The target is a type II toxin-antitoxin system VapC family toxin from Desulfobacter: MIFLDTCALLYYAFERKQLSFTATRKIEENDGFLISSISIWEIGIKIKKGKLNIPISLQEFISKLHQVHHFYILSIDEKIWMDSLNLVWDHRDPADRVIVASAGANHMELLTSDRIILDFYFKAVW

The starting binder is an antibody Fv: VH: QVQLVESGPGRVKPSQTLSLTCTVSGDSISDDDYKWNWIRQPAGKELEWIGRINHNGRTIYNPSLKSRVTISVDRSKNEFSLTLNSVTAADTAVYFCGRIDLRTGLKYWGQGTLVTVSS VL: AIQMTQSPSTLSASVGDRVTITCRASQDFTWFLAWYQQKPGKAPKLLIYDVNKLLSGVPTRFSGSGSGTEFTLTISSLQPDDFASYYCQQLDGYITFGRGTKVEIK

Predicted structure:
């Protein structure tokens, strides 16, 4: 199982050529995937701001994700919110903090191209 | 079996630059599953992490040392290196290189090399 | 950065004793706590990772536990090979080590 951040999810779903060699290998090596539900919120906000265009509606995209074999969307409980707040990390992006907290609490590798996450979370790869 | 071996001068004069090399055998430093670390331990004192570098050259340093530290990788020699500027007697320690595996963390260590900072 | 306060600093014990070493984090956030054994003149050796996961080849008398700010290494029945120094280490961004606990023969 491997955790995806929002950008890695979008590359996986719509832009596979943008995946690094490492990211492609990690996707092939893992039997399943997790994302945080905050990635849905990030995608939705970017679409509303006109900063992201995907070829289907967000609701249709989520429906298709539920059809992917061994693909899981994790809810955010009080513990994950508190972990995200308590990270000893000066990066302020709430979504990045929640994603890192979710991957860390589950002791999972995190697929991300974000340099700031790669520097902080030692199980982050790209 | 992976092996890490530290090498460099055992003695460095104050205000000069400490330079160490870790030679990696049994695995490739270009492997993207691993992160490469420097750690030091003054005699009878606590272990101190200096910093790490990954296969693509990205670094993260201990904030207390960041202004003086450079870590680099030489893929052709299967090596990574530490440079510590403006050393003082407080930098006298055994220096270890180490490898972080994504599953287990900092599992593999070199044997360590003593570096003494003295006039 | 997270400080790790380790106790006791020195512990005298006999073969067969149950030994407990405690590590306390300055902040309530440690997923990747590890325990190391170090003998004089040697590099540290990993025993336990991710708080409670025993590394393959490490004897089952070693165990780890804890959550939040307080973590424990336990040796259920001390053996002669276990007289050494023990360090906790966190890996939640930066790496921080405890000051160590020396386990000595009584």
């Amino acid at each position: 199982m491997i955790f995806l951040d929002t950008c890695a999810l979008l590359y996986y779903a719509f832009e596979r050529k943008q995946l690094s060699f490492t990211a492609t290998r990690k996707i092939e090596e893992n039997d399943g995937f997790l994302i945080s539900s905050i990635s849905i919120w990030e995608i939705g906000i970017k679409i509303k701001k006109g900063k992201l265009n995907i070829p289907i509606s967000l609701q249709e995209f989520i429906s298709k994700l539920h059809q992917v074999h061994h693909f899981y969307i994790l809810s955010i409980d009080e513990k994950i919110w508190m972990d995200s707040l308590n990270l000893v990390w000066d990066h302020r992006d709430p979504a990045d903090r929640v994603i890192v907290a979710s991957a860390g609490a589950n002791h999972m590798e995190l697929l991300t191209s974000d340099r700031i996450i790669l520097d902080f979370y030692f199980k982050a790869v790209w | 079996q992976v092996q890490l071996v530290e090498s460099g001068p055992g003695r460095v004069k104050p205000s000069q630059t400490l330079s160490l090399t870790c030679t990696v055998s049994g695995d490739s430093i270009s492997d993207d599953d691993y992160k490469w670390n420097w750690i030091r331990q003054p005699a009878g004192k606590e272990l101190e992490w200096i910093g790490r570098i990954n296969h693509n050259g990205r670094t993260i340093y201990n904030p207390s040392l960041k202004s003086r530290v450079t870590i680099s990788v030489d893929r052709s020699k299967n090596e990574f290196s530490l440079t510590l500027n403006s050393v003082t007697a407080a930098d006298t320690a055994v220096y270890f290189c180490g490898r972080i595996d994504l599953r287990t963390g900092l599992k593999y260590w070199g044997q360590g090399t003593l570096v003494t900072v003295s006039s | 950065a997270i400080q790790m306060t380790q106790s006791p600093s020195t512990l005298s014990a006999s073969v067969g004793d149950r030994v407990t070493i405690t590590c306390r984090a300055s902040q309530d956030f440690t997923w990747f706590l590890a325990w190391y054994q170090q003998k004089p003149g040697k590099a540290p050796k990993l025993l336990i990772y991710d708080v409670n996961k025993l590394l393959s080849g490490v004897p089952t008398r070693f165990s780890g536990s804890g959550s939040g700010t307080e973590f424990t290494l336990t040796i259920s029945s001390l053996q002669p090979d276990d007289f050494a120094s023990y360090y906790c280490q966190q890996l939640d961004g930066y790496i921080t080590f405890g000051r160590g606990t020396k386990v000595e023969i009584k």

The site centres on the target loop around Phe122, flanked by basic Arg25 and Lys26, a helix bearing Arg115 and Asp119, and a largely nonpolar patch around Ala101 and Gly104. Binder residues carry H: (heavy) or L: (light), target residues have no prefix, and numbering is sequential along each chain. All structures and outcomes are computational predictions rather than laboratory measurements. Each mutant is made from, and compared with, the best design so far, called the template.

## Mutant 1

H:I100Y enlarges a CDR-H3 residue resting against Phe122. The mutant ranks worse. Tyrosine keeps that contact, but Phe122 loses L:Phe32 and meets H:Arg52 and L:Ile95, suggesting that extra bulk rearranges its packing.

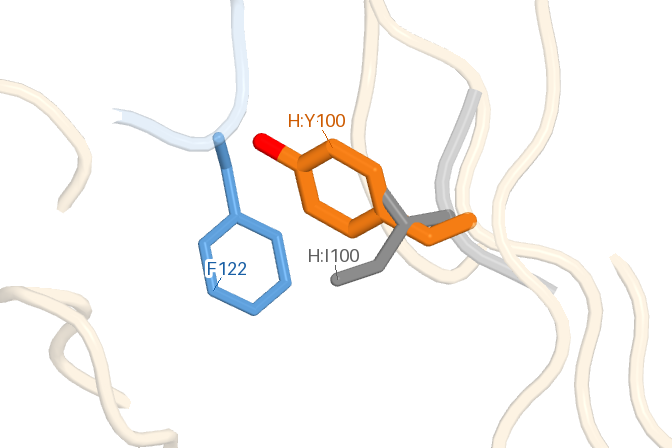
H:I100Y beside Phe122, with the old side chain gray, the new one orange and the target blue. Each close-up shows one of several predicted models, with close polar atoms joined by dashes; the text follows the consensus of the predictions, so the two can differ.

## Mutant 2

L:L91A shortens a CDR-L3 neighbour of Phe122. Predicted affinity decreases. Alanine still reaches the ring, but H:Leu102 and H:Arg103 lose their backbone hydrogen bonds to Lys123, perhaps because the target loop is less well supported.

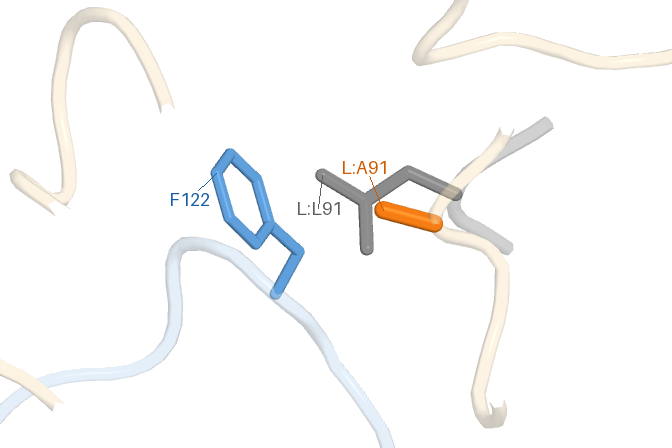
L:L91A beside Phe122.

## Mutant 3

H:R58Y + L:W31H replaces an arginine that touches Arg115 and forms a salt bridge with Asp119, and a tryptophan covering Asp83, Leu87, Ala101, Gly104 and Ala105. The modelled interface deteriorates. Tyrosine meets Arg115 and Leu118 without the bridge, while histidine only grazes His107. Either loss could be responsible.

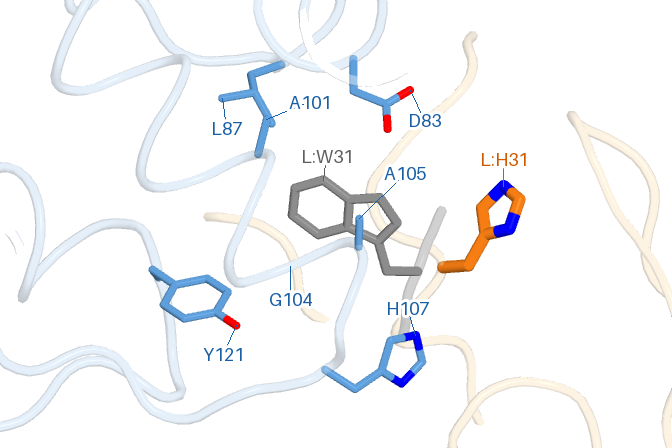
L:W31H with Asp83, Leu87, Ala101, Gly104, Ala105 and His107.

## Mutant 4

L:D92M changes a CDR-L3 aspartate that scarcely reaches Phe120. The edit is predicted to improve binding and enters the template. Methionine lies against Phe120 and Tyr121, and L:Gly93 gains a backbone-to-backbone hydrogen bond with Phe120. A flexible nonpolar chain probably suits these rings better than a carboxylate, which is costly to bury.

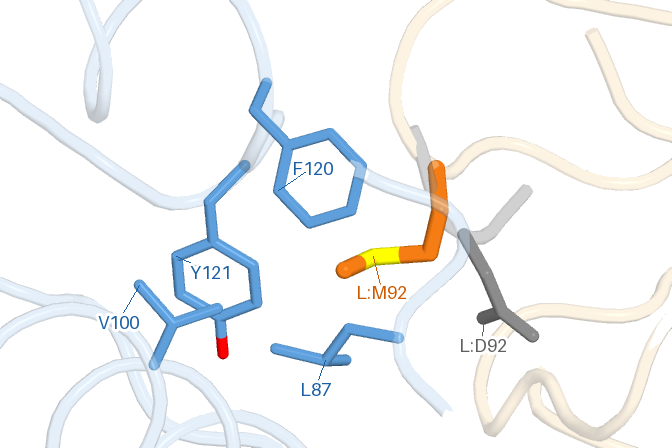
L:D92M among Leu87, Val100, Phe120 and Tyr121.

## Mutant 5

H:D33Q + L:F32L alters an aspartate bridging to Arg25 and Lys26, and a phenylalanine contacting Gly104, His107, Tyr121, Phe122 and Lys123. Predicted binding is reduced. Neutral glutamine forfeits both salt bridges and leucine retains only Tyr121 and Phe122, so both edits may contribute.

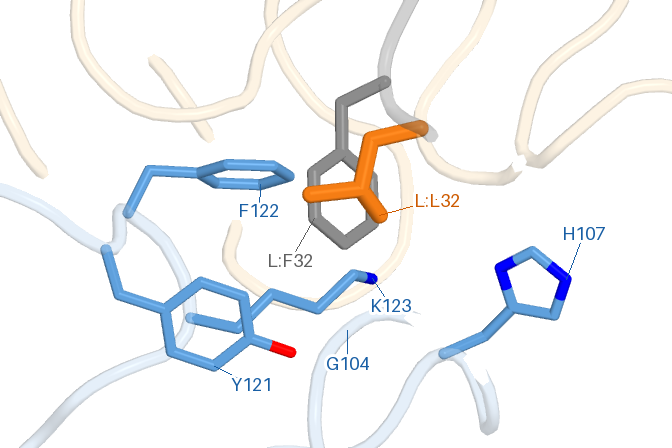
L:F32L with Gly104, His107 and Tyr121 to Lys123.

## Mutant 6

H:R103F + L:F29Y changes residues that, in this template, only brush Lys123 and Asp83, respectively. The pair ranks far worse. H:Phe103 stays marginal and L:Tyr29 finds no stable partner, small changes that do not explain so large a decline.

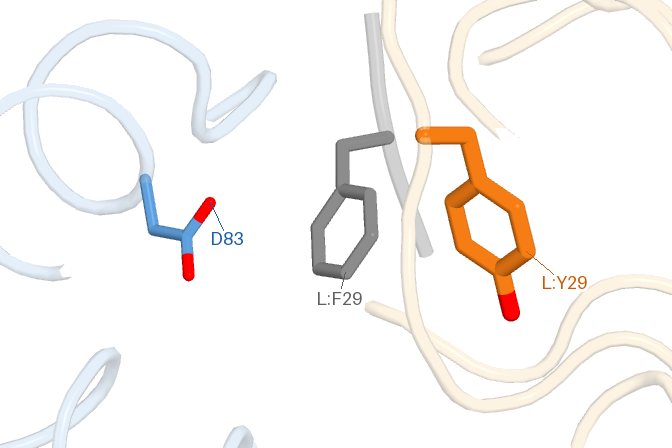
L:F29Y near Asp83.

## Mutant 7

H:D33Y replaces the acidic partner of Arg25 and Lys26. It is predicted to impair binding. Tyrosine touches Thr22, Arg25, Lys26 and Val125 and hydrogen-bonds to Arg25, yet this broader contact apparently cannot replace charge pairing.

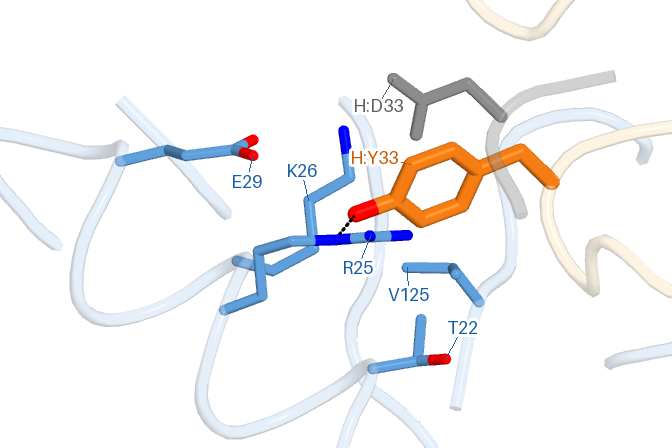
H:D33Y with Thr22, Arg25, Lys26 and Val125.

## Mutant 8

H:I60Y + H:R103K alters an isoleucine against Asp119 and an arginine skimming Lys123. Predicted affinity increases, and both edits are carried forward. Tyrosine offers a broader, more polar surface and lysine preserves the charge, but the contacts stay the same and leave the gain unexplained.

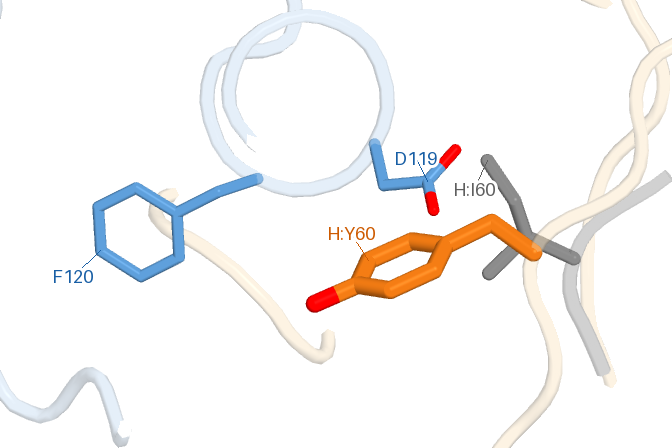
H:I60Y beside Asp119 and Phe120.

## Mutant 9

H:Y60S + H:K103Y exchanges the tyrosine on Asp119 and the lysine near Lys123. The modelled interface deteriorates sharply. Serine hardly reaches Asp119, and H:Tyr103 only grazes Glu109 and Lys123. Lost packing may matter, as may trading the charge at H:103 for a ring, a feature shared with mutant 6.

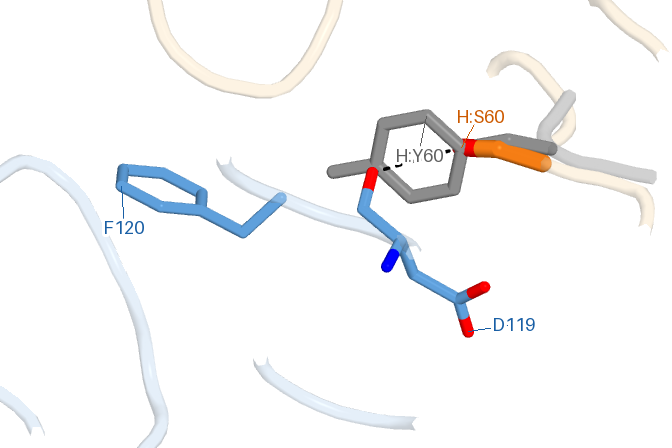
H:Y60S beside Asp119 and Phe120.

## Mutant 10

H:N56R lengthens a CDR-H2 residue in slight contact with Trp126. Predicted binding is essentially unchanged, so the template stands. Arginine hydrogen-bonds to the Trp126 backbone, a gain possibly offset by the cost of ordering its long side chain.

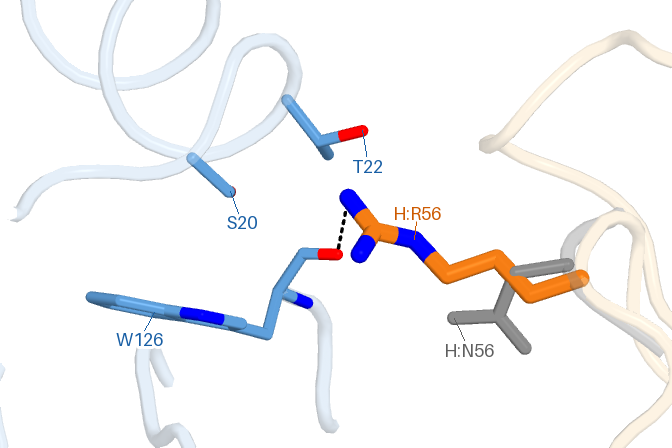
H:N56R with Ser20, Thr22 and Trp126.

## Mutant 11

L:L91Y substitutes a ring for the leucine adjoining Phe122. This mutant ranks worse, although the contact persists. Since alanine also fares worse, the position seems to prefer leucine's intermediate size.

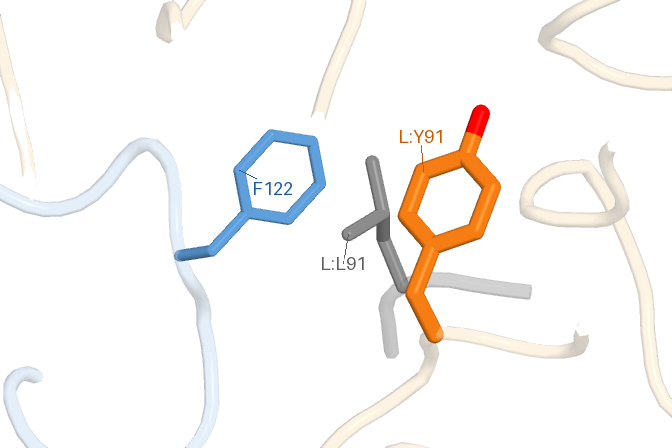
L:L91Y beside Phe122.

## Mutant 12

L:W31M + L:F32N removes two CDR-L1 aromatics, one covering the Ala101 patch and the other spanning Gly104, His107 and Tyr121 to Lys123. Predicted affinity stays about level, and neither edit is kept. Methionine touches Gly104 and Tyr121, asparagine only Phe122. New contacts from L:Phe29 to Asp83 and Leu87, and from H:Arg52 to the Phe120 backbone, may compensate.

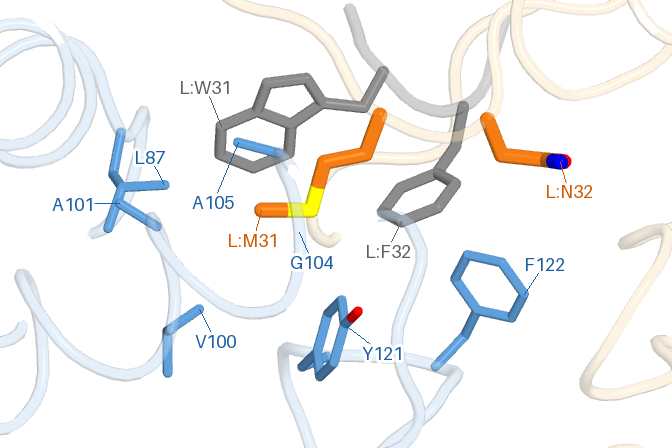
L:W31M + L:F32N with Leu87, Ala101, Gly104, Tyr121 and Phe122.

## Mutant 13

H:G105L adds a side chain where CDR-H3 just reaches Phe122. Predicted binding is greatly reduced. Leucine meets the ring, but H:Lys35 loses a hydrogen bond to the Ala124 backbone. Crowding, or a loop shape that requires glycine, could be the cause.

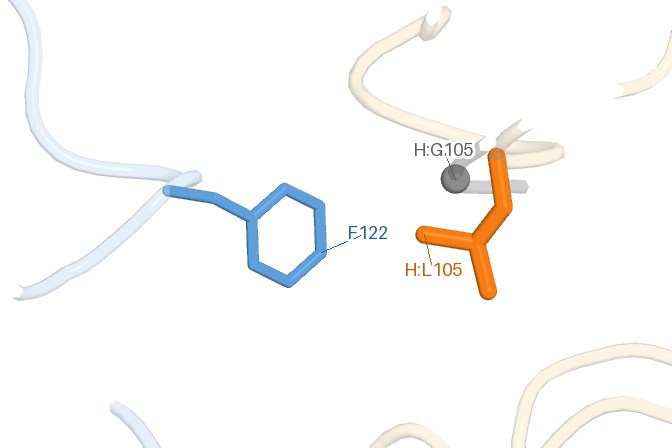
H:G105L beside Phe122.

## Mutant 14

H:R58V + L:W31L shrinks the arginine engaging Arg115 and Asp119 and the tryptophan over the Ala101 patch. Predicted affinity decreases steeply. Valine touches only Arg115, leucine only Gly104. Because mutant 12 tolerates losing the tryptophan, the missing polar bonds at H:58 may matter, though neither edit is isolated.

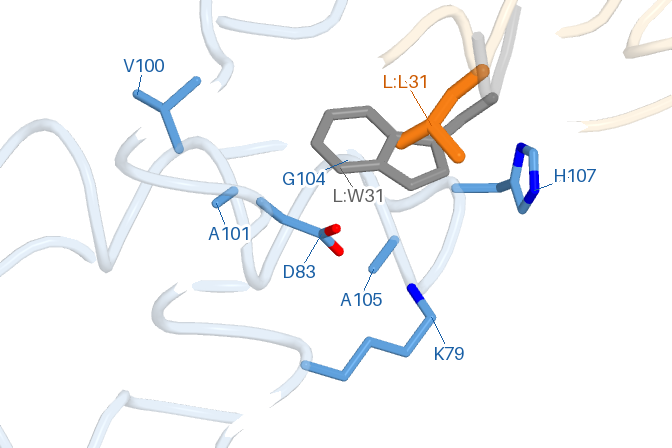
L:W31L with Asp83, Ala101, Gly104 and Ala105.

## Mutant 15

H:K35E + L:D28L replaces a lysine that contacts Phe122 and bonds to the Ala124 backbone, and an aspartate brushing Asn86. The pair is predicted to impair binding severely. Leucine settles against Asn86, but glutamate has no lasting contact, and H:Leu102 loses Glu109 and its bond to Lys123. Glutamate's inability to donate a hydrogen bond to a backbone carbonyl plausibly contributes.

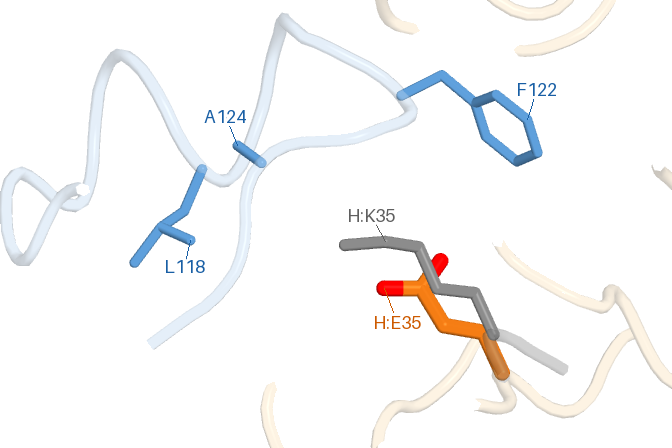
H:K35E with Leu118, Phe122 and Ala124.

## Mutant 16

H:R58H + H:I100L changes the arginine paired with Asp119 but close to like-charged Arg115, and the isoleucine on Phe122. The modelled interface improves, and this becomes the template. Histidine hydrogen-bonds to Arg115 and Asp119, while leucine keeps Phe122. H:His55 and H:Asn56 gain hydrogen bonds to Thr22 and the Trp126 backbone, respectively. Unlike tyrosine or valine, histidine may relieve repulsion without abandoning Asp119, although leucine's shape could equally contribute.

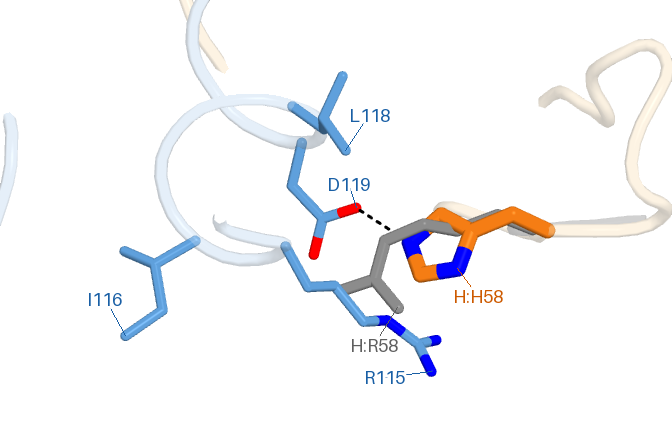
H:R58H with Arg115, Ile116, Leu118 and Asp119.

## Mutant 17

L:F32M replaces the ring spanning Gly104, His107 and Tyr121 to Lys123. It ranks far worse. Methionine keeps Tyr121 to Lys123 but loses Gly104 and His107, apparently without the compensation that accompanies asparagine in mutant 12.

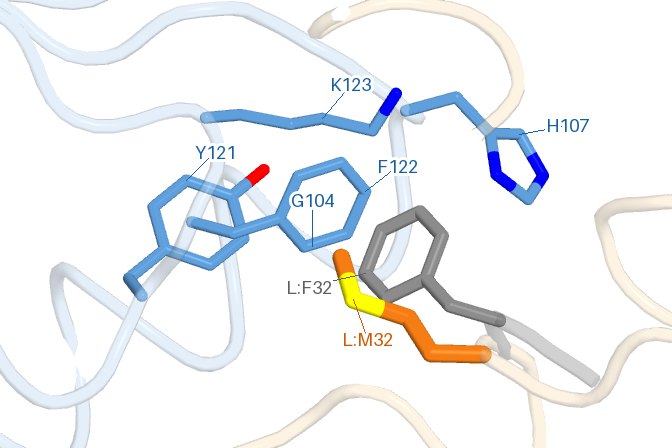
L:F32M with Gly104, His107 and Tyr121 to Lys123.

## What the target wants

The best design is mutant 16: VH: QVQLVESGPGRVKPSQTLSLTCTVSGDSISDDDYKWNWIRQPAGKELEWIGRINHNGHTYYNPSLKSRVTISVDRSKNEFSLTLNSVTAADTAVYFCGRLDLKTGLKYWGQGTLVTVSS VL: AIQMTQSPSTLSASVGDRVTITCRASQDFTWFLAWYQQKPGKAPKLLIYDVNKLLSGVPTRFSGSGSGTEFTLTISSLQPDDFASYYCQQLMGYITFGRGTKVEIK

It carries H:R58H + H:I60Y + H:I100L + H:R103K + L:D92M, ranks far better than the start, and has a confidently predicted interface.

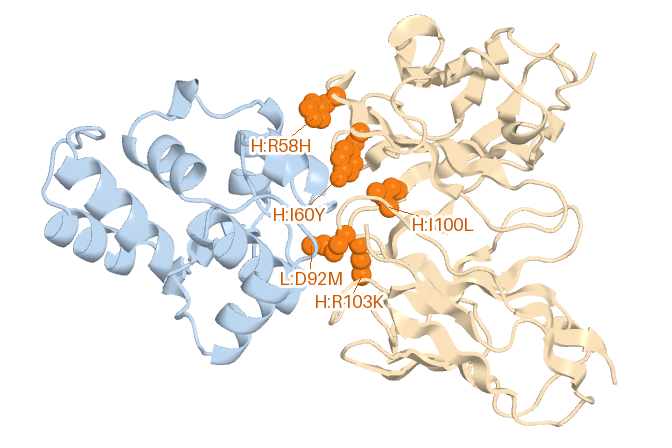
The final complex, with the target pale blue, the binder pale orange and side chains differing from the start as orange spheres.

The predictions favor a closely fitted nonpolar surround for Phe122, with leucines at H:100 and L:91, phenylalanine at L:32 and glycine at H:105. Methionine at L:92 extends it over Phe120 and Tyr121 and is the only gain traced to a single edit. Around this core, they favor aspartate at H:33 facing Arg25 and Lys26. Paired edits lend less certain support to lysine at H:35 and H:103, histidine at H:58 and tyrosine at H:60. L:Trp31 covers the Ala101 patch, although one combination does without it.

The predictions argue against crowding Phe122, trimming its neighbours without compensation, and giving up complementary charges for more contact surface. Aromatics at H:103 are also suspect.